The target is CdiI, a protein from Pseudomonas. Its binding site runs along an exposed strand and takes in neighbouring loops and a largely hydrophobic helical patch.

Target sequence: MNELLDFSLKTEAGNLVFSLIRADECAGVFDFELSCVFVGSFSRYLPGKFSCRLYRGDIERLIAYFFNHVQSLVLGGEESPVYVPLESDFQIKCLSGDVVDFSDGYFSMSVMFNCGVGGEGSANTYFGFETIVDVGELSLFCEELRRISVI

Starting binder, a minibinder of 69 residues: GFEFSLFIPLPALQRLDRASGKLIEGPLKIRLYTEDPEVEDEFRRIKENLIREKERYLRDYEEEERRRR

Structure prediction before any mutation:
């Protein structure tokens, strides 16, 4: 029996939910469905689920990307470059914020999902959002990512 | 093509970005973009629904604040 493994990044505007659908441990390939559950009833009018494929290296780079961003903000930095996994199913851009350390602070984050019409999914159509992320919640999310990356 | 952004404030949440000194606008911004003509009508409908939902959300918040006082 394949049990669905759901975890989420909790944000001020709602949750970005990662649902692991399939894992090929030997190949290091993890198929997810991503969804957003926003405050109010906004989510019901938006595109619902976004399939994405992440490789083990994508997950490891995402964890590093978040840690590097938080570290940069502690040192007075600003936005980070865009994170894009190999398959380019979504993009994340961490922006400026107010961070004391890895357990205290917040910053703005932008997420874009490629939701093209048709079989190939194209960068010509997307849904995106920007919200505020607490560093503590980000750390919990990264712990979940790490657990998957070692499978 | 179609491009739309909607800014949804959460009332009572405004934050100061210490690095820039500017107020961080609202906790949620939604963006829709397409170059695909077959998607434009769907996204335009979504835009109308999102605007209506924003108006409802803010109105309900104001009514709850009035009842708490």
């Amino acid at each position: 029996m394949n049990e669905l493994l759901d975890f989420s990044l909790k944000t001020e505007a709602g949750n970005l939910v990662f649902s692991l659908i399939r894992a090929d441990e030997c190949a290091g390939v993890f198929d997810f469905e991503l969804s957003c559950v926003f405050v109010g009833s906004f989510s019901r009018y938006l595109p619902g689920k976004f399939s994405c494929r992440l490789y083990r290296g994508d997950i490891e780079r995402l964890i590093a990307y978040f840690f590097n961003h938080v570290q940069s903000l502690v040192l007075g930095g600003e936005e980070s470059p865009v994170y894009v996994p190999l398959e380019s199913d979504f993009q994340i851009k961490c922006l400026s914020g107010d961070v004391v350390d890895f357990s205290d602070g917040y910053f703005s984050m932008s997420v874009m999902f490629n939701c093209g019409v048709g079989g190939e999914g194209s960068a010509n159509t997307y849904f995106g959002f920007e919200t505020i992320v607490d560093v503590g919640e980000l750390s919990l999310f990264c712990e979940e990512l790490r657990r998957i990356s070692v499978i | 093509g179609f491009e739309f952004s909607l800014f949804i404030p959460l009332p009572a949440l405004q934050r100061l970005d210490r690095a820039s000194g500017k107020l961080i606008e609202g906790p949620l911004k939604i963006r829709l973009y397409t170059e695909d003509p077959e998607v434009e009508d769907e996204f335009r409908r979504i835009k109308e629904n999102l605007i209506r939902e924003k108006e409802r959300y803010l109105r309900d918040y104001e009514e709850e604040e009035r009842r708490r006082r």

The binder's third strand pairs with the backbone of target Tyr126, Gly128 and Glu130, while its helix lies against target Phe42, Tyr45 and Leu46. Each trial mutates the incumbent, the best binder so far. All structures and outcomes come from computed models and comparisons between them, not from measurement.

## Trial 1: Position 35

What happens when we shorten binder glutamate 35 to aspartate? Predicted affinity is about the same, and the incumbent stays. Both residues make a backbone hydrogen bond with target Asn124. Aspartate adds packing and further hydrogen bonding there, but these extra loop contacts bring no evident benefit.

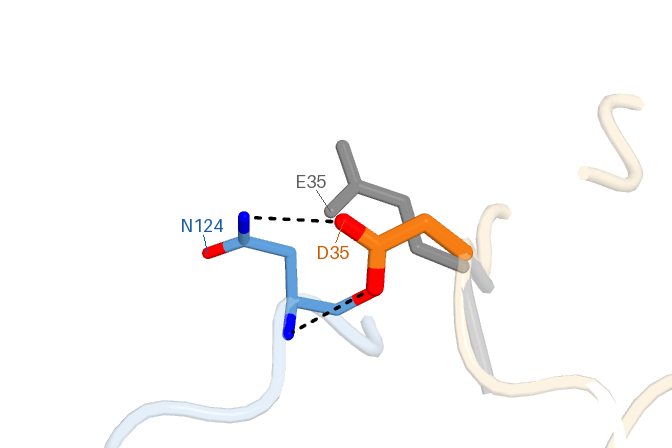
Glutamate 35 to aspartate beside target Asn124, with the old side chain gray, the new one orange and the target blue. Each close-up shows one of several predicted models, with close polar atoms joined by dashes; the text follows the consensus of the predictions, so the two can differ.

## Trial 2: Position 31

How does arginine 31 to tyrosine fare on the pairing strand? It ranks better and becomes the incumbent. The backbone hydrogen bond to target Gly128 remains, and the ring now rests against target Met112 and Gly128. Glycine has no side chain, so it plausibly leaves a surface that a flat ring can cover.

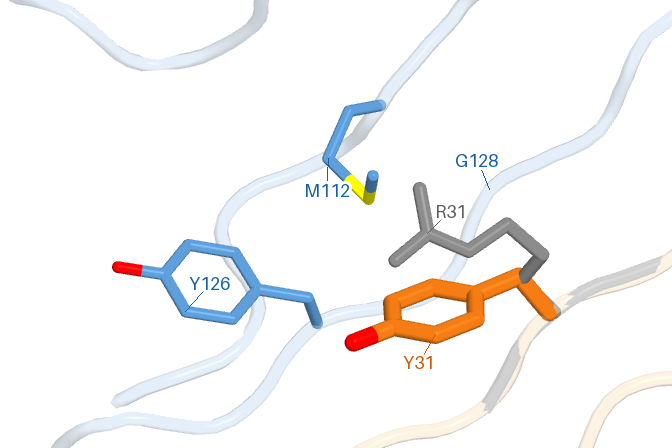
Arginine 31 to tyrosine, with target Met112, Tyr126 and Gly128.

## Trial 3: Positions 30, 46 and 53

What if we combine isoleucine 30 to proline, isoleucine 46 to asparagine and glutamate 53 to methionine? Predicted binding is far weaker, and we discard the set. In the incumbent, Ile30 touches target Leu46, Ile46 only grazes the target, and Glu53 hydrogen bonds to the backbone of target Ser41. The variant cannot be placed reliably. Proline lacks the amide hydrogen used in strand pairing and may disturb the sheet, though its effect is not isolated.

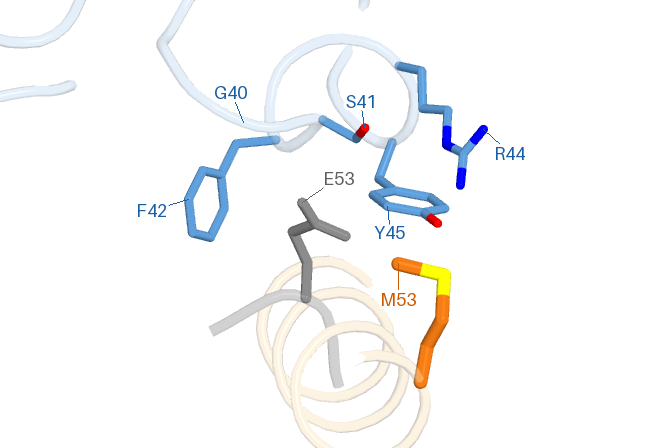
Glutamate 53 to methionine, overlaid on the earlier pose, with target Ser41, Phe42 and Tyr45.

## Trial 4: Position 13

Does leucine 13 to valine, in the second strand, make a difference? Computed binding goes up, and valine is carried forward. Either side chain touches target Glu12, while binder Arg15 gains contact with target Ile132. Valine's general preference for strands may help, but the contact at position 13 does not explain the gain.

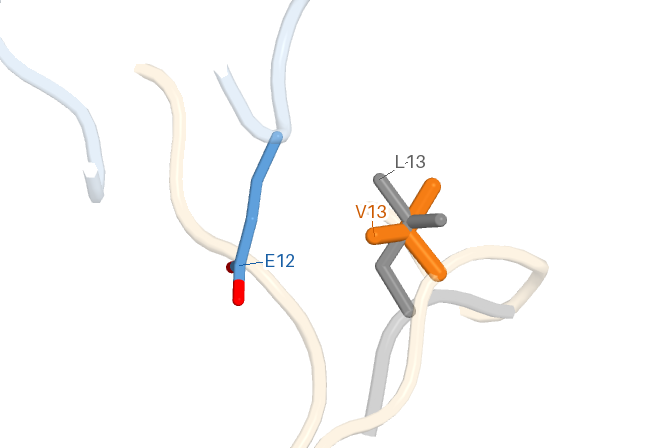
Leucine 13 to valine, beside target Glu12.

## Trial 5: Position 31

What follows if tyrosine 31 to phenylalanine removes the hydroxyl? The variant is a poorer predicted binder, so tyrosine stays. The ring keeps target Gly128 but trades target Met112 for Phe129 and Glu130. Binder Arg18 also loses a salt bridge to target Asp98. Reaching Met112 may matter, since neither phenylalanine nor the original arginine does so.

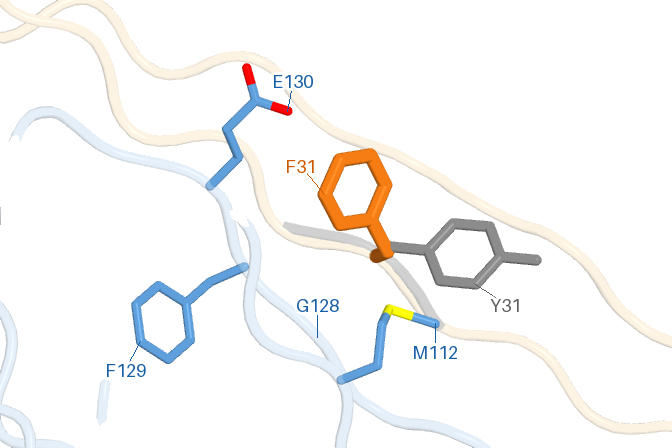
Tyrosine 31 to phenylalanine, with target Met112, Gly128, Phe129 and Glu130.

## Trial 6: Positions 35, 36 and 57

How do glutamate 35 to alanine, aspartate 36 to lysine and tyrosine 57 to leucine fare together? The design ranks far worse and is dropped. In the loop, Ala35 keeps the backbone bond to target Asn124 but loses the packing, while Lys36 leaves target Ala123 for Asn124 and a salt bridge with Glu120. On the helix, Leu57 retains target Phe42 but gives up Val39 and Gly40. The lost packing may outweigh the new salt bridge, though no single mutation can be blamed.

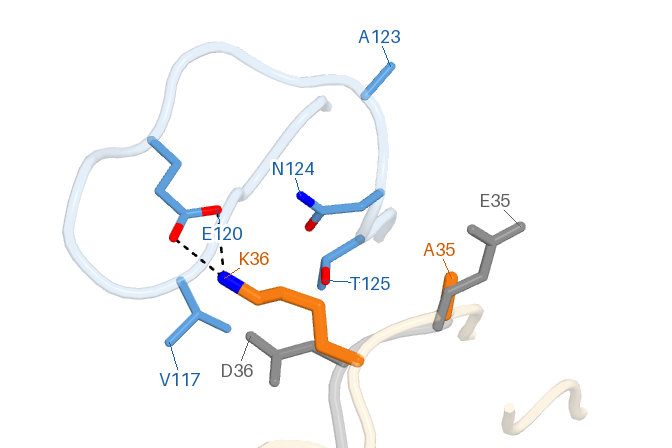
Aspartate 36 to lysine and glutamate 35 to alanine, with target Glu120, Ala123 and Asn124.

## Trial 7: Positions 27, 36 and 52

What about proline 27 to tyrosine, aspartate 36 to asparagine and arginine 52 to glutamate? Predicted affinity is higher, and all three enter the incumbent. Tyr27 keeps proline's contacts with target Thr131 and Ile132, adds packing against target Glu130 and Thr131, and hydrogen bonds to target Ser108 and Glu130. A ring tipped with a hydroxyl seems suited to this partly polar surface.

Asn36 still touches target Ala123, and neither residue at 52 makes lasting contact. Elsewhere, binder Arg15 trades target Ile132 for a salt bridge with Asp134, and binder Asp17 hydrogen bonds to target Tyr106 while approaching the like charge of Asp98. The credit belongs to the set.

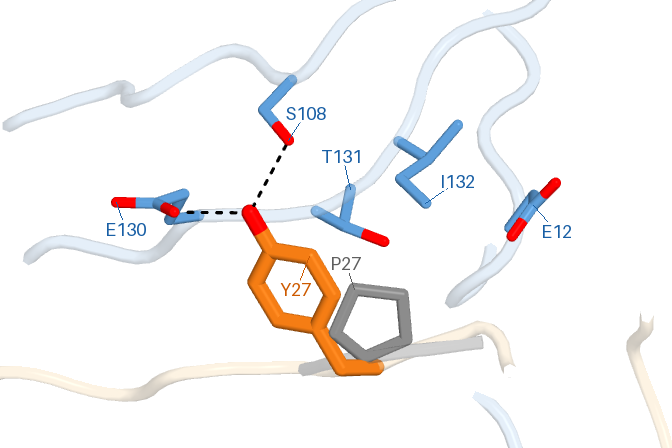
Proline 27 to tyrosine, with target Ser108, Glu130, Thr131 and Ile132.

## Trial 8: Position 28

What does leucine 28 to arginine do, one step along the strand? Computed binding goes down sharply, and leucine stays. Leucine nestles among target Ala13, Phe38, Phe42 and Phe129. Arginine gains a hydrogen bond to the backbone of target Val39 but loses Phe129, and binder Leu10 and Tyr57 lose contacts nearby. A charge probably sits badly in this hydrophobic pocket.

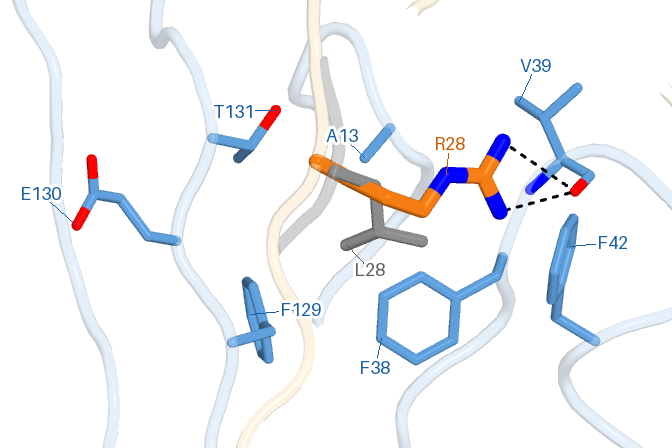
Leucine 28 to arginine, with target Ala13, Phe38, Val39, Phe42 and Phe129.

## Trial 9: Positions 15, 43 and 53

Where do arginine 15 to aspartate, phenylalanine 43 to serine and glutamate 53 to leucine take us? Predicted binding is weaker, so none is kept. Arg15's salt bridges with target Glu12 and Asp134 give way to an acid near Glu12, a likely repulsion. Ser43 loses the ring's contact with target Thr125, and Leu53 loses the hydrogen bond to target Ser41. Any of these could contribute.

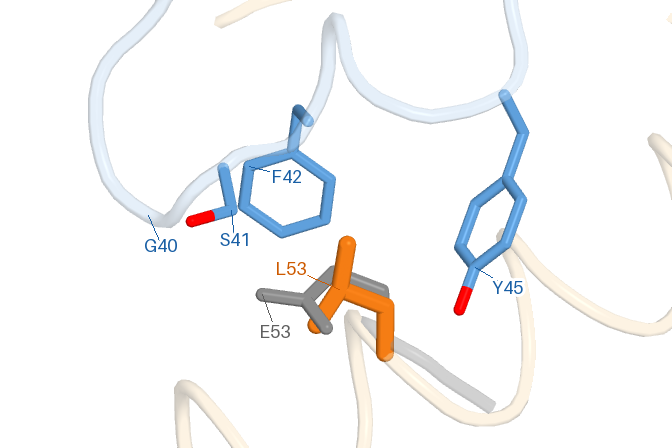
Glutamate 53 to leucine, with target Ser41, Phe42 and Tyr45.

## Trial 10: Position 15

And arginine 15 to lysine alone? It ranks about level with the incumbent, which stays. Lysine keeps the salt bridge to target Glu12 and the contact with target Tyr106, but not the bridge to target Asp134. This suggests that either positive residue serves and that the second bridge is dispensable.

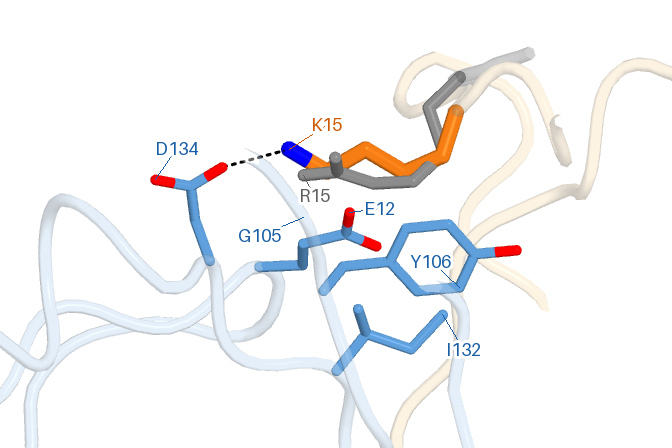
Arginine 15 to lysine, with target Glu12, Tyr106 and Asp134.

## Trial 11: Position 36

What if we return asparagine 36 to aspartate? Computed binding hardly moves, and asparagine remains. Aspartate gives up target Ala123 and only brushes target Asn124 and Thr125. The gain in trial 7 therefore probably comes from position 27 or 52, or both, although only 27 steadily touches the target.

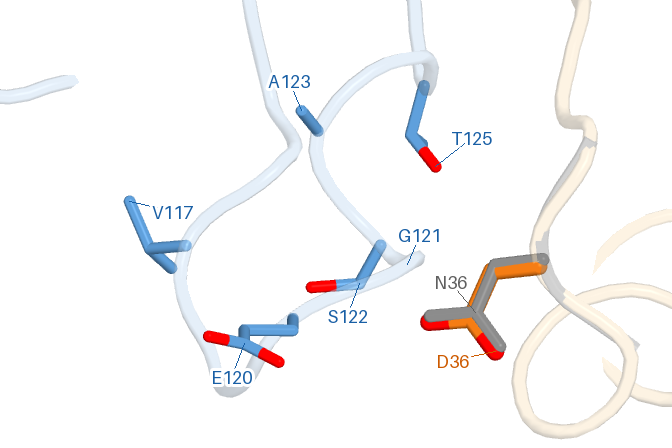
Asparagine 36 to aspartate, with target Glu120, Ala123 and Thr125.

## Trial 12: Position 24

How does isoleucine 24 to methionine, early in the third strand, compare? Predicted affinity is essentially unchanged, and the incumbent stands. Isoleucine only skims target Tyr106 and Ile132, and methionine finds no lasting partner. Binder Arg15 swaps target Asp134 for Ile132 and some other packing is lost, but position 24 itself appears peripheral.

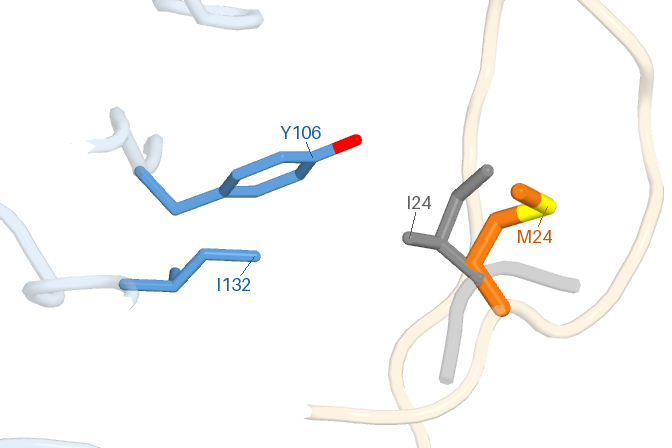
Isoleucine 24 to methionine, with target Tyr106 and Ile132.

## Trial 13: Positions 18, 54 and 57

What comes of arginine 18 to phenylalanine, lysine 54 to phenylalanine and tyrosine 57 to threonine? This is a poorer predicted binder and is set aside. Phe18 keeps a backbone hydrogen bond to target Asp98 but loses arginine's contact with target Val100 and salt bridge to Asp104. Phe54 touches target Phe42 as lysine does. Thr57 scarcely reaches that ring and leaves target Val39 and Gly40. Losses in either the loop or the helix could be responsible.

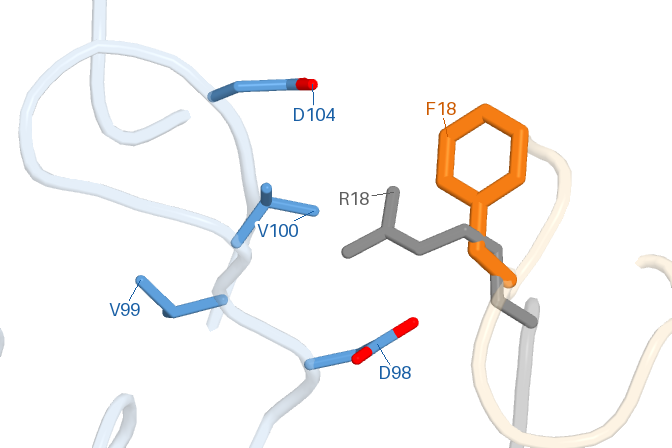
Arginine 18 to phenylalanine, with target Asp98, Val100 and Asp104.

## Trial 14: Positions 30, 33 and 43

What should we expect from isoleucine 30 to arginine, tyrosine 33 to arginine and phenylalanine 43 to leucine? Predicted affinity is far lower, and the incumbent stays. The original side chains cover target Leu46 and Phe127 from position 30, Tyr126 from 33 and Thr125 from 43. No trustworthy arrangement emerges for the variant, so its contacts are unknown. Charges replacing hydrophobic packing along the strand are a plausible cause.

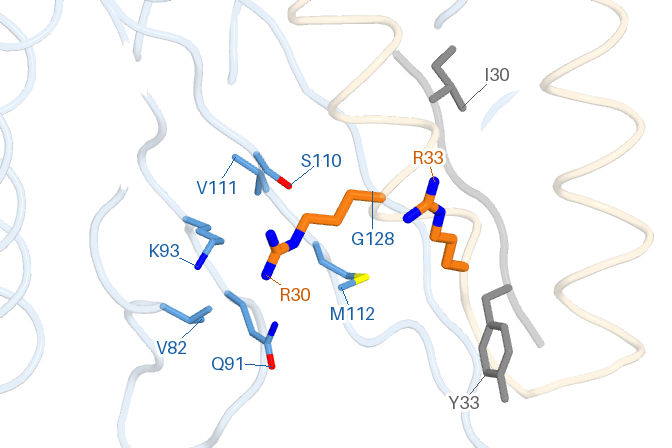
Isoleucine 30 to arginine and tyrosine 33 to arginine, overlaid on the earlier pose, with target Gln91, Lys93, Met112 and Gly128.

## Trial 15: Position 10

Does leucine 10 to alanine, in the first strand, change anything? The variant ranks worse, so leucine is retained. Leucine reaches target Ala13 and Val39, whereas alanine makes no stable contact and is probably too short. Binder Ile30 gains contact with target Phe42, apparently without compensating.

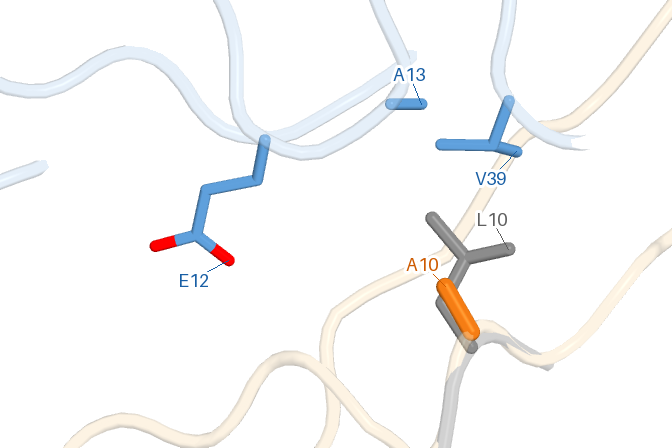
Leucine 10 to alanine, with target Glu12, Ala13 and Val39.

## Trial 16: Positions 15, 28 and 50

How do arginine 15 to glutamate, leucine 28 to lysine and leucine 50 to isoleucine work together? Predicted binding is much weaker, and none is carried forward. The binder shifts on the target. Glu15 loses arginine's salt bridges, Lys28 leaves the hydrophobic pocket for target Ser108 and Glu130, and Ile50 meets target Phe42 instead of Leu46. The result fits trials 8 and 9, though the individual effects cannot be separated.

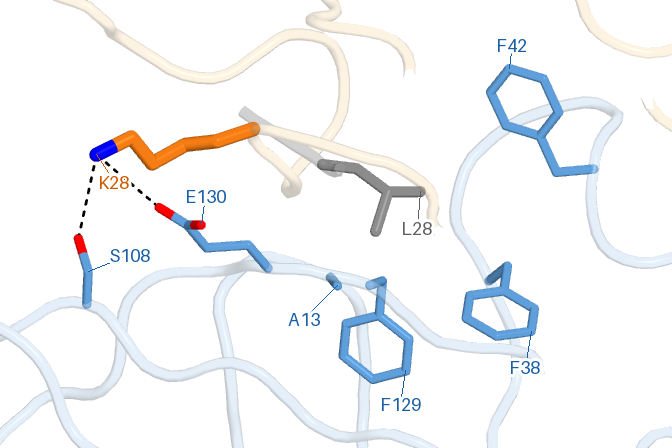
Leucine 28 to lysine, with target Phe38, Phe42, Ser108, Phe129 and Glu130.

## Trial 17: Position 57

What does tyrosine 57 to phenylalanine do on the helix? Predicted binding is much the same, and tyrosine stays. Both rings cover target Val39, Gly40 and Phe42, so the hydroxyl seems unnecessary here. Binder Leu10 loses target Val39 and binder Ile46 loses target Tyr45, while binder Ile30 gains target Phe42.

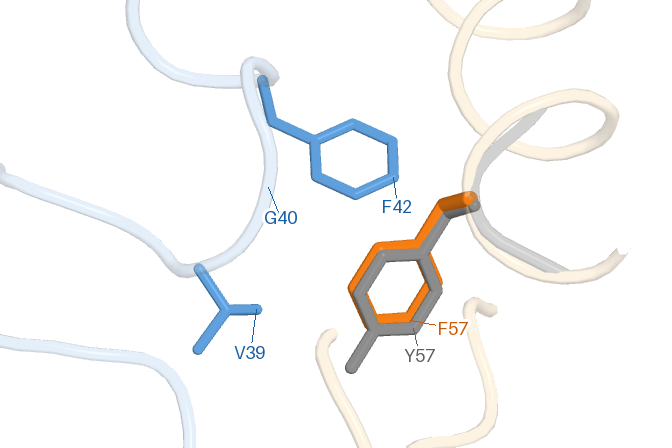
Tyrosine 57 to phenylalanine, with target Val39, Gly40 and Phe42.

## What the predictions favor

The best design is the incumbent from trial 7, which ranks far better than the start and has a confidently predicted interface. It carries leucine 13 to valine, proline 27 to tyrosine, arginine 31 to tyrosine, aspartate 36 to asparagine and arginine 52 to glutamate.

Final sequence: GFEFSLFIPLPAVQRLDRASGKLIEGYLKIYLYTENPEVEDEFRRIKENLIEEKERYLRDYEEEERRRR

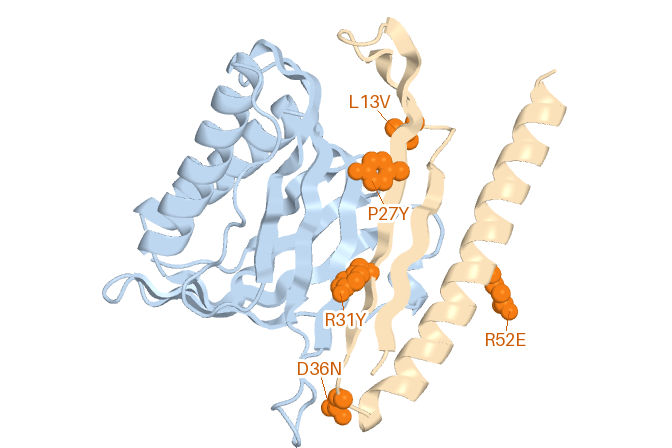
The final complex, with the target pale blue, the binder pale orange and side chains that differ from the start as orange spheres.

The predictions favor a binder strand paired with target Tyr126 to Glu130 and flanked by hydrophobic packing. Single mutations support binder Leu28 in the phenylalanine-rich pocket, Leu10 beside it, Tyr31 over target Met112 and Gly128, and valine rather than leucine at 13.

With less certainty, because the evidence includes combined mutations, they favor binder Tyr27 near target Ser108 and Glu130, a positive residue at 15 facing target Glu12, and Arg18 near target Asp104. The same holds for keeping binder Ile30, Tyr33, Phe43 and Glu53, and an aromatic ring at 57 against target Phe42.

The single mutations tried at binder positions 24, 35 and 36 make little difference. The predictions disfavor a positive charge at 28, a very short side chain at 10 and loss of the hydroxyl at 31, and probably also an acid at 15 and proline or arginine at 30.